The target is a metalloregulator of the ArsR/SmtB transcription factor family from Chloroflexota.

Target sequence (residues cited without a prefix): MESEQYEECLMLLKAVADESRLRMVGLMSERAYTVSEMANVFNLTEPTVSHHVSKLHAAGLLRLRMEGNQRFYSINEKRLATLKAYVNGIEKLPTRAEKAKLDTAWIEALEWSEADKKVLRDYTANGKLTQLPVKTAKFLVVLKWLLTKFEPGTHYTEKQVNAILGSAHEDFATLRRSMVDYGYMRRERGGGDYWLTPEDEKSS

Starting antibody Fv (heavy chain H: and light chain L:, each numbered sequentially): VH: QVQLVQSGAEVKKPGASVKVSCKASGYGSTDLLIHWVRQAPGQRLEWMGWIELGSVGIKYSQKFQGRVTITRDTSASTAYMELSSLRSEDTAVYYCAGLNLKSEDVYTIVYWGQGTLVTVSS VL: DIQMTQSPSTLSASVGDRVTITCRASQSIRDNLAWYQQKPGKAPKLLIYDATNLHSGVPSRFSGSGSGTEFTLTISSLQPDDFATYYCQQDYSLSITFGQGTKVEIK

Backbone model:
Amino acid sequence: MESEQYEECLMLLKAVADESRLRMVGLMSERAYTVSEMANVFNLTEPTVSHHVSKLHAAGLLRLRMEGNQRFYSINEKRLATLKAYVNGIEKLPTRAEKAKLDTAWIEALEWSEADKKVLRDYTANGKLTQLPVKTAKFLVVLKWLLTKFEPGTHYTEKQVNAILGSAHEDFATLRRSMVDYGYMRRERGGGDYWLTPEDEKSS
Amino acid sequence: QVQLVQSGAEVKKPGASVKVSCKASGYGSTDLLIHWVRQAPGQRLEWMGWIELGSVGIKYSQKFQGRVTITRDTSASTAYMELSSLRSEDTAVYYCAGLNLKSEDVYTIVYWGQGTLVTVSS
Amino acid sequence: DIQMTQSPSTLSASVGDRVTITCRASQSIRDNLAWYQQKPGKAPKLLIYDATNLHSGVPSRFSGSGSGTEFTLTISSLQPDDFATYYCQQDYSLSITFGQGTKVEIK
Repeated sequence: MESEQYEECLMLLKAVADESRLRMVGLMSERAYTVSEMANVFNLTEPTVSHHVSKLHAAGLLRLRMEGNQRFYSINEKRLATLKAYVNGIEKLPTRAEKAKLDTAWIEALEWSEADKKVLRDYTANGKLTQLPVKTAKFLVVLKWLLTKFEPGTHYTEKQVNAILGSAHEDFATLRRSMVDYGYMRRERGGGDYWLTPEDEKSS
Repeated sequence: QVQLVQSGAEVKKPGASVKVSCKASGYGSTDLLIHWVRQAPGQRLEWMGWIELGSVGIKYSQKFQGRVTITRDTSASTAYMELSSLRSEDTAVYYCAGLNLKSEDVYTIVYWGQGTLVTVSS
Repeated sequence: DIQMTQSPSTLSASVGDRVTITCRASQSIRDNLAWYQQKPGKAPKLLIYDATNLHSGVPSRFSGSGSGTEFTLTISSLQPDDFATYYCQQDYSLSITFGQGTKVEIK
């Protein structure tokens, strides 16, 4: 809850944190405008205005209305009110220290070594991987953490494996291949069936 | 302090197999990743594969895949390397070499076995 | 595989000389390089890890430098105990590779 509020507030603030975009918010609050009209008002190129409109629209701050071949943009008043509410209570948003503490509590609760916990602290944020470790020995720690998201004895399709790994990092294919390559997961020939390598087997 | 102790020297004929053992002892020995590396006379060190003593992780060098089998016995804290279809070119000193995956600052091989000479001759 | 190339292959030097050995990687390995000393009939001994860090118990006359693809081991004043073969080794990948070695011989 507090992490969602902080992230949403930051995203909205970043979207309006530009001289041109602030002025465009003011203009589009009065009526709807096309990119061409705003380019004339601000003496900017259409590609430049389109870029700024894109940023505001991606944050949900604009409504788009089509009239024939023309695109008219106006302010999403509901979304702007959300931003105003966040700014009104900005001193009550979670501190970065409090956010960081909550973000790592799951790591500290693990019955893992301090060395392994340090790798997880360095390479995760918000329960996701921020980057893949370049040094392979650290990468093995990350892979072992990701293995905890699978049930021993359960079989998964490649799509299911990709979905589980994709929740942690966009390059799920590298993660999936590495788990198989290093013997942490097994796969049937043809690649349609995956399962955790049983821990009670001796490697012979 | 971790120690790696390997099995003794072997003399083999071409086409035979050899299995070299590497027993780990000391505090932290169950946290080791064990590399197998060989060194032919006058040649560089050549990586053959690695295995974790405390987990299922394993990887073979592509050059040796199909001829090498690396195994472990977790209860004995021992890694094994078996090389089959021996040729005279396989005459070398075979080392096990370990790093501690739980070490905070050193992910480098620190511990070396004494080496096992394998001689392949007719 | 990441290829490691050392130079020179053999080096003749006298006690007290400054000795420099170079190692090149076929791709960037950042600082993931180790240096080993090996004497005849013995296993390699770790000298330097992560390109520049002196391993415990190694004399301060040994130093490592470099990053990316180019690395150097330096012995500031060669001692009688330093006549040996030296290897670089990348540990960027657990599919580790070694340089071909540099033999440091008495002149």

All structures and outcomes described here are computed predictions, and none has been measured experimentally.

## Round 1: H:S55D + H:E104I

The pair H:S55D + H:E104I is predicted to strengthen the interaction with the target. In CDR-H2, H:Ser55 only grazes Lys144 and Tyr184, whereas H:Asp55 forms a salt bridge with Lys144, despite lying near the like-charged Glu199. In CDR-H3, H:Glu104 rests against Ala115 alone, while H:Ile104 also reaches Glu114 and Lys118, whose aliphatic stems can accommodate a nonpolar neighbour.

Elsewhere, H:Asp105 gains a salt bridge to Lys138, and those from H:Asp73 to Lys202 and from L:Asp50 to Lys135 disappear. The gain cannot be assigned to either mutation alone. Both are carried forward as the working design.

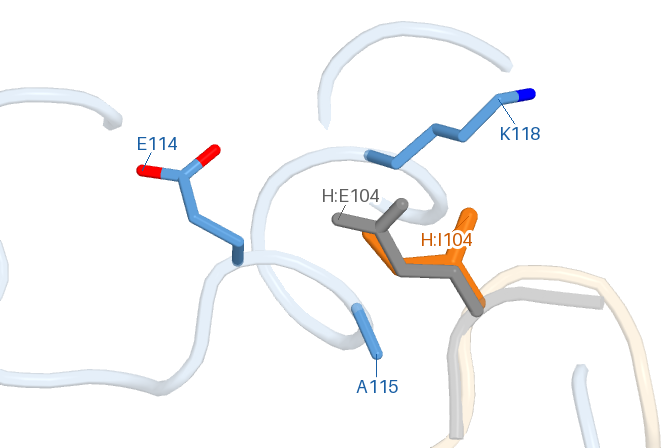
H:E104I is shown with target Glu114, Ala115 and Lys118, with the old side chain in gray, the new one in orange and target residues in blue. Only one of the repeated predictions is pictured each time, with dashes for its possible hydrogen bonds; only those that persist from model to model count as bonds in the text.

## Round 2: H:E52G + H:L101N

For H:E52G + H:L101N, the computed change in binding is a large decrease. In the working design, H:Glu52 of CDR-H2 forms a salt bridge with Lys144 and a hydrogen bond to Tyr184, while H:Leu101 of CDR-H3 lightly contacts Ala115, Asp116, Ala137 and Lys144.

The variant cannot be placed reliably on the target, so its contacts are unknown. Losing the carboxylate that serves two partners is a plausible cause, but the polar replacement for leucine may also contribute. Neither mutation is kept.

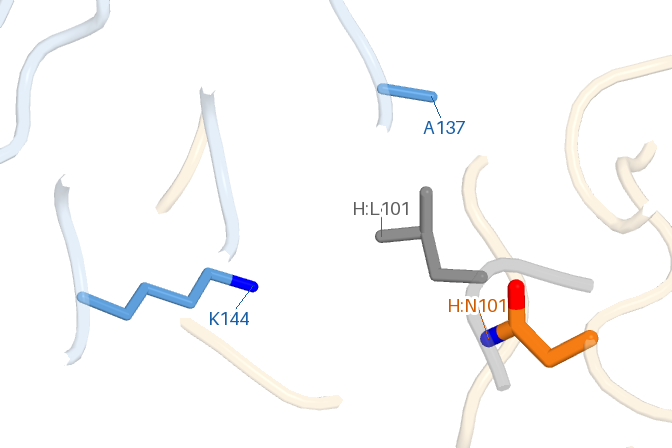
H:L101N is overlaid on the earlier design's pose, with target Ala137 and Lys144.

## Round 3: L:L94R

In the modelled complex, L:L94R is an affinity-enhancing mutation. L:Leu94 in CDR-L3 lies against Thr136 and Leu140. The arginine instead hydrogen-bonds to the backbone of Pro133 and leans on Phe139, which suggests that the site suits a long side chain ending in a hydrogen-bond donor.

Among other shifts, H:Trp50 gains contact with Thr136 and H:Glu52 with Leu140, while H:Asp105 loses its salt bridge to Lys138. The mutation joins the working design.

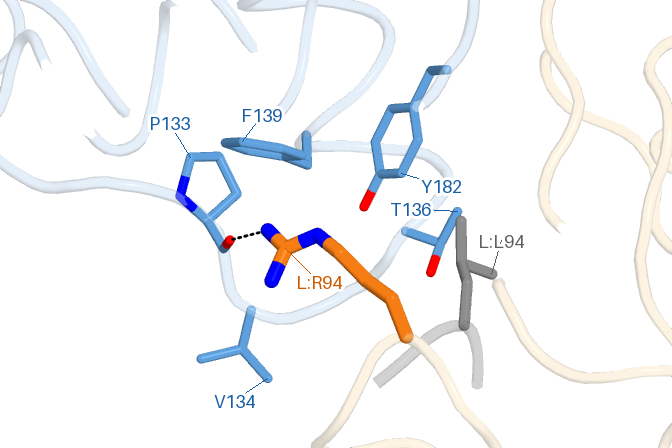
L:L94R is shown with target Pro133, Val134, Thr136, Phe139 and Tyr182.

## Round 4: L:D91E

In silico, the affinity of L:D91E improves over the working design. L:Asp91 in CDR-L3 forms a salt bridge with Lys135, yet the longer glutamate only brushes Val134, Lys135 and Thr136. H:Leu33 in CDR-H1 gains a contact with Thr136, but the local contacts do not explain the improvement. The mutation is retained.

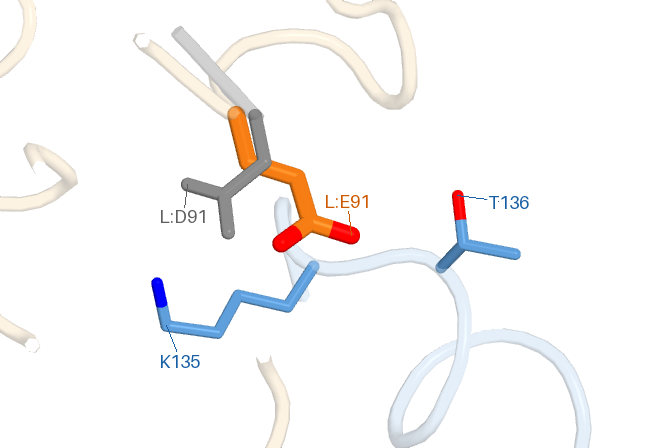
L:D91E is shown with target Lys135 and Thr136.

## Round 5: H:I58M

The H:I58M variant is likely on par with the working design in predicted affinity. At this CDR-H2 position, isoleucine and methionine make the same main-chain hydrogen bond to the backbone of Tyr182. The bond involves no side-chain atoms, which may explain the tolerance. H:Ile104 loses contact with Lys118 at no evident cost, and the working design is unchanged.

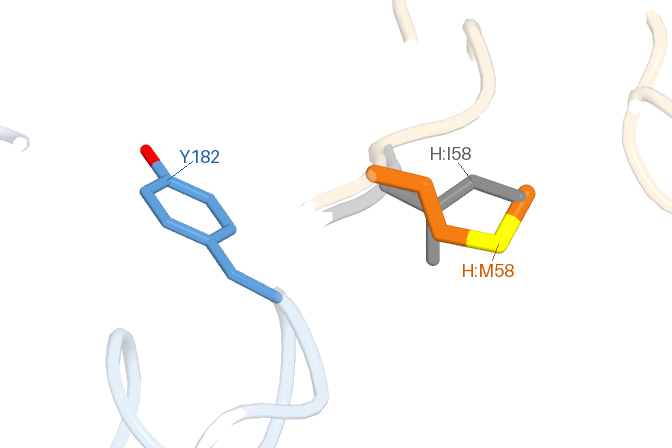
H:I58M is shown beside target Tyr182.

## Round 6: H:I58W

The H:I58W variant is expected to bind less tightly than the working design. The backbone hydrogen bond to Tyr182 persists, so the contacts do not account for the decline. The rigid, bulky indole may be harder to accommodate than isoleucine or methionine. H:Ile58 stays.

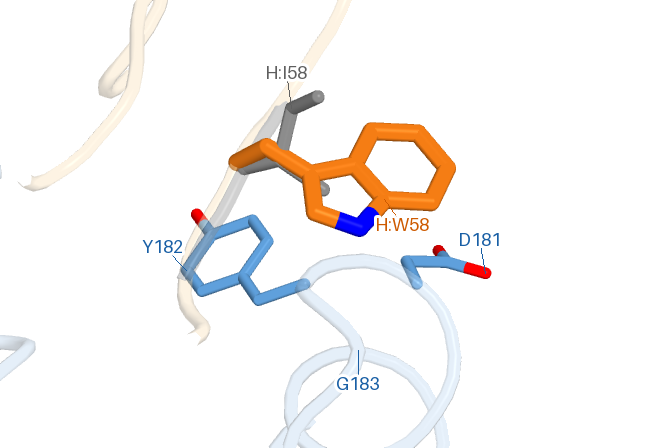
H:I58W is shown with target Asp181, Tyr182 and Gly183.

## Round 7: L:R94F

L:R94F is predicted to weaken the interaction greatly. L:Arg94 hydrogen-bonds to the Pro133 backbone, pairs its main chain with that of Val134, and lies against Val134 and Phe139. Phenylalanine contacts Thr136, Phe139 and Tyr182 but makes neither hydrogen bond.

In the heavy chain, H:Leu33 and H:Trp50 lose contact with Thr136, and H:Glu52 with Leu140. Since leucine also fares worse than arginine, nonpolar contact appears to be a poor substitute for bonding to this target loop. The arginine is kept.

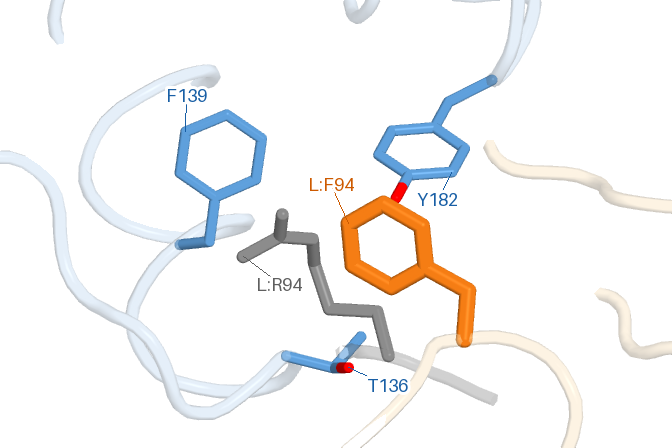
L:R94F is shown with target Thr136, Phe139 and Tyr182.

## Round 8: H:T108D

For H:T108D, the computed change in binding is an increase. H:Thr108 in CDR-H3 has no persistent contact with the target, whereas aspartate forms a salt bridge with Lys135. The benefit plausibly comes from supplying an acidic partner to a lysine that loses salt bridges in rounds 1 and 4.

Nearby, L:Glu91 now sits against Lys135 and hydrogen-bonds to Thr136, and L:Asn32 exchanges its hydrogen bond to Lys135 for a packing contact. The mutation enters the working design.

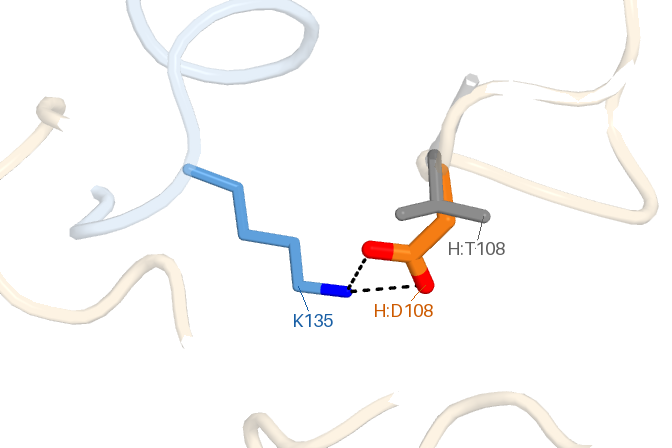
H:T108D is shown beside target Lys135.

## Round 9: H:L99I

In the modelled complex, H:L99I is an affinity-neutral mutation. H:Leu99 in CDR-H3 only skims Ala137, and isoleucine makes no lasting contact. This position seems to contribute little directly to the interface, and the leucine remains.

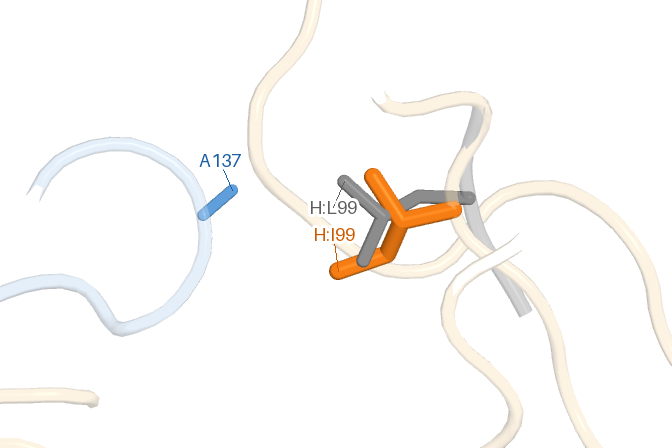
H:L99I is shown with target Ala137.

## Round 10: H:I58F + H:I104M

In silico, the affinity of H:I58F + H:I104M is about level with the working design. H:Phe58 keeps the backbone hydrogen bond to Tyr182 and also packs against that residue. H:Met104 retains the isoleucine's contacts with Glu114 and Ala115 and extends to Lys118. The extra contacts bring no net benefit, although opposing effects of the two mutations cannot be excluded. Neither is adopted.

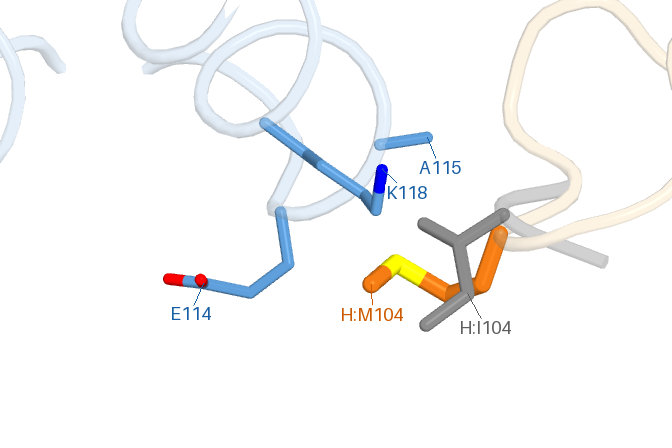
H:I104M is shown with target Glu114, Ala115 and Lys118.

## Round 11: H:I104L

The H:I104L variant likely matches the working design in predicted affinity. Leucine meets Glu114 and Ala115 just as isoleucine does, suggesting that this helical surface is insensitive to where the side chain branches. H:Ile104 is retained.

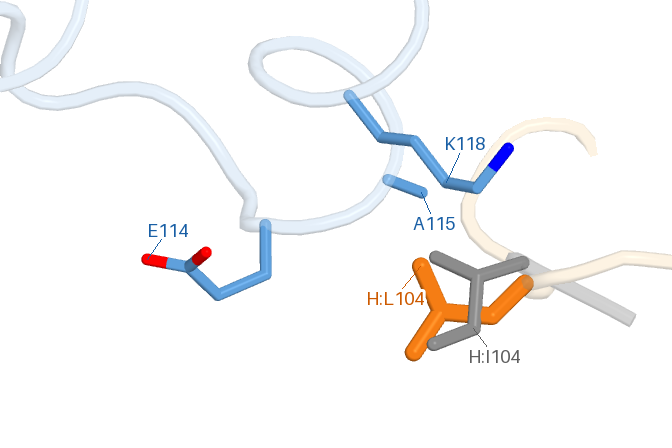
H:I104L is shown with target Glu114, Ala115 and Lys118.

## Round 12: L:E91D

The reversion L:E91D is expected to bind less tightly than the working design. Both acids lie against Lys135 and hydrogen-bond to Thr136, including its backbone, so their direct contacts do not distinguish them.

H:Val56 gains contact with Thr197 and H:Tyr107 with Lys135, but H:Leu33 loses the Thr136 contact that accompanies glutamate in round 4. Both comparisons favor glutamate, perhaps because its length subtly changes how the two chains sit around Thr136. L:Glu91 stays.

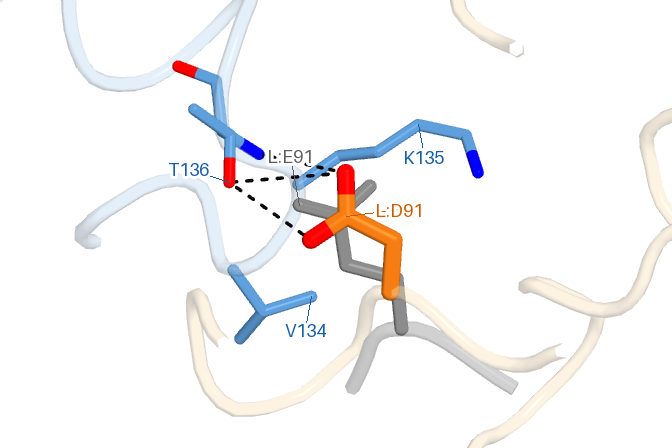
L:E91D is shown with target Val134, Lys135 and Thr136.

## Round 13: H:Y107T

H:Y107T is predicted to leave the strength of the interaction about the same. H:Tyr107 in CDR-H3 covers Val119, Ala137 and Lys138. The smaller threonine gives up Val119, keeps the other contacts and hydrogen-bonds to Lys135, which may offset the lost surface. The working design keeps tyrosine.

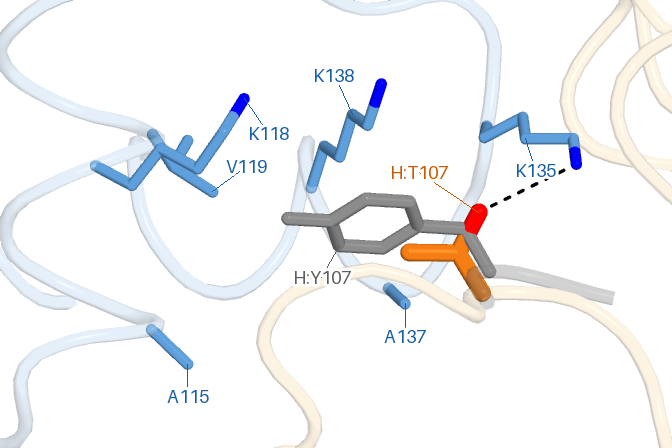
H:Y107T is shown with target Ala115, Lys118, Val119, Lys135, Ala137 and Lys138.

## Round 14: H:I58L

For H:I58L, the computed change in binding is negligible. Leucine preserves the backbone hydrogen bond to Tyr182, as does every residue tried here. This fits a position that acts mainly through its main chain and accepts several nonpolar side chains smaller than tryptophan. The mutation is not carried forward.

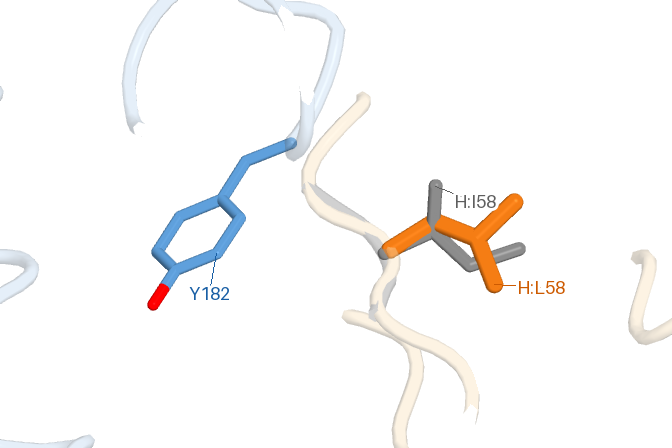
H:I58L is shown beside target Tyr182.

## Round 15: H:W50H

In the modelled complex, H:W50H is an affinity-reducing mutation. H:Trp50 in CDR-H2 spans Thr136, Leu140 and Tyr182. The smaller, more polar histidine still meets Thr136 and Tyr182 but no longer reaches Leu140.

New contacts from H:Val56 to Gly183, H:Ile58 to Tyr182 and H:Arg72 to the Lys202 backbone do not make up the difference. Covering the nonpolar Leu140 therefore seems to matter, and tryptophan is kept.

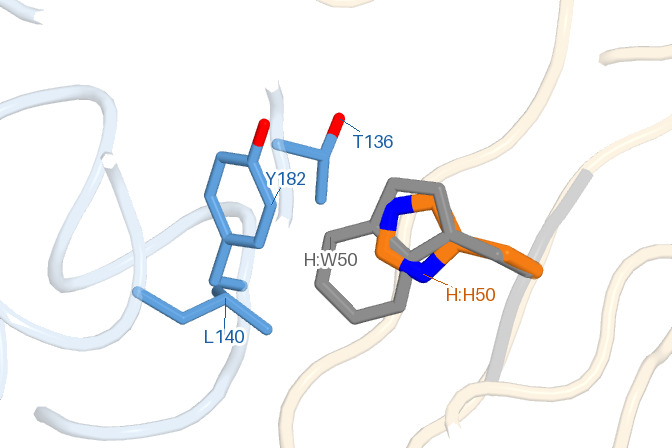
H:W50H is shown with target Thr136, Leu140 and Tyr182.

## Round 16: H:S103T + H:I104Y

The H:S103T + H:I104Y variant is expected to bind about as well as the working design. In CDR-H3, H:Ser103 and its threonine replacement both make only marginal contact with Ala115. H:Tyr104 rests on Lys118 instead of Glu114 and Ala115, possibly trading one patch of the helix for a comparable one. Neither mutation is adopted.

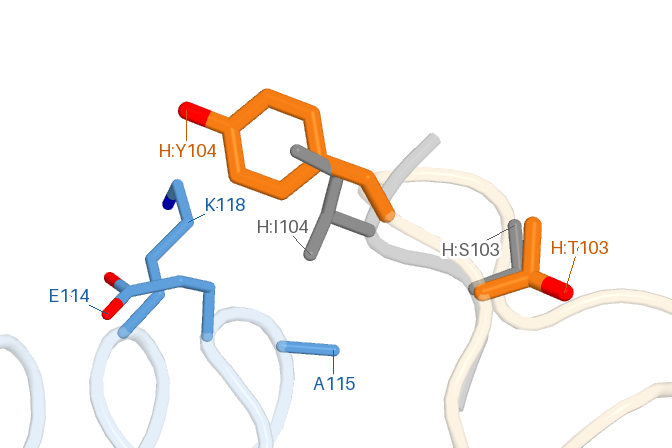
H:S103T + H:I104Y is shown with target Glu114, Ala115 and Lys118.

## Final design and target preferences

The best design overall is the one reached in round 8, carrying H:S55D + H:E104I + H:T108D + L:D91E + L:L94R. It is predicted to bind far better than the starting antibody, and its interface is modelled with confidence.

Final sequence: VH: QVQLVQSGAEVKKPGASVKVSCKASGYGSTDLLIHWVRQAPGQRLEWMGWIELGDVGIKYSQKFQGRVTITRDTSASTAYMELSSLRSEDTAVYYCAGLNLKSIDVYDIVYWGQGTLVTVSS VL: DIQMTQSPSTLSASVGDRVTITCRASQSIRDNLAWYQQKPGKAPKLLIYDATNLHSGVPSRFSGSGSGTEFTLTISSLQPDDFATYYCQQEYSRSITFGQGTKVEIK

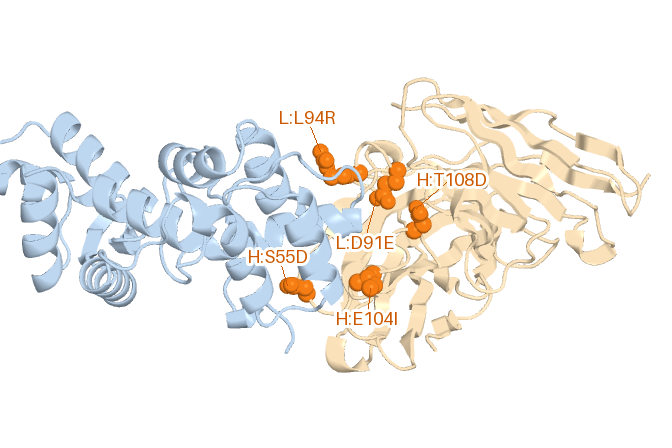
The whole final complex is shown with the target in pale blue, the binder in pale orange and side chains that differ from the start as orange spheres.

The predictions favor acidic side chains facing two target lysines: H:Glu52 and H:Asp55 at Lys144, and H:Asp108 and L:Asp50, whose salt bridge is present again in the final model, at Lys135. Of these residues, only H:Asp108 is supported by a single-mutation comparison. Along Pro133 to Thr136, the predictions favor long hydrogen-bonding side chains, namely L:Arg94 and L:Glu91. Over Thr136, Leu140 and Tyr182, they favor the broad aromatic face of H:Trp50.

Other positions appear permissive. H:Ile58 acts through its backbone and can be replaced by leucine or methionine. H:Ile104 can become leucine, or methionine or tyrosine in the pairs tried, and H:Tyr107 can become threonine, all without predicted gain.

The changes to avoid, according to the predictions, are above all phenylalanine in place of L:Arg94 and the combination H:E52G + H:L101N. Also disfavored are returning L:Arg94 to leucine, shortening L:Glu91 to aspartate, shrinking H:Trp50 to histidine and enlarging H:Ile58 to tryptophan.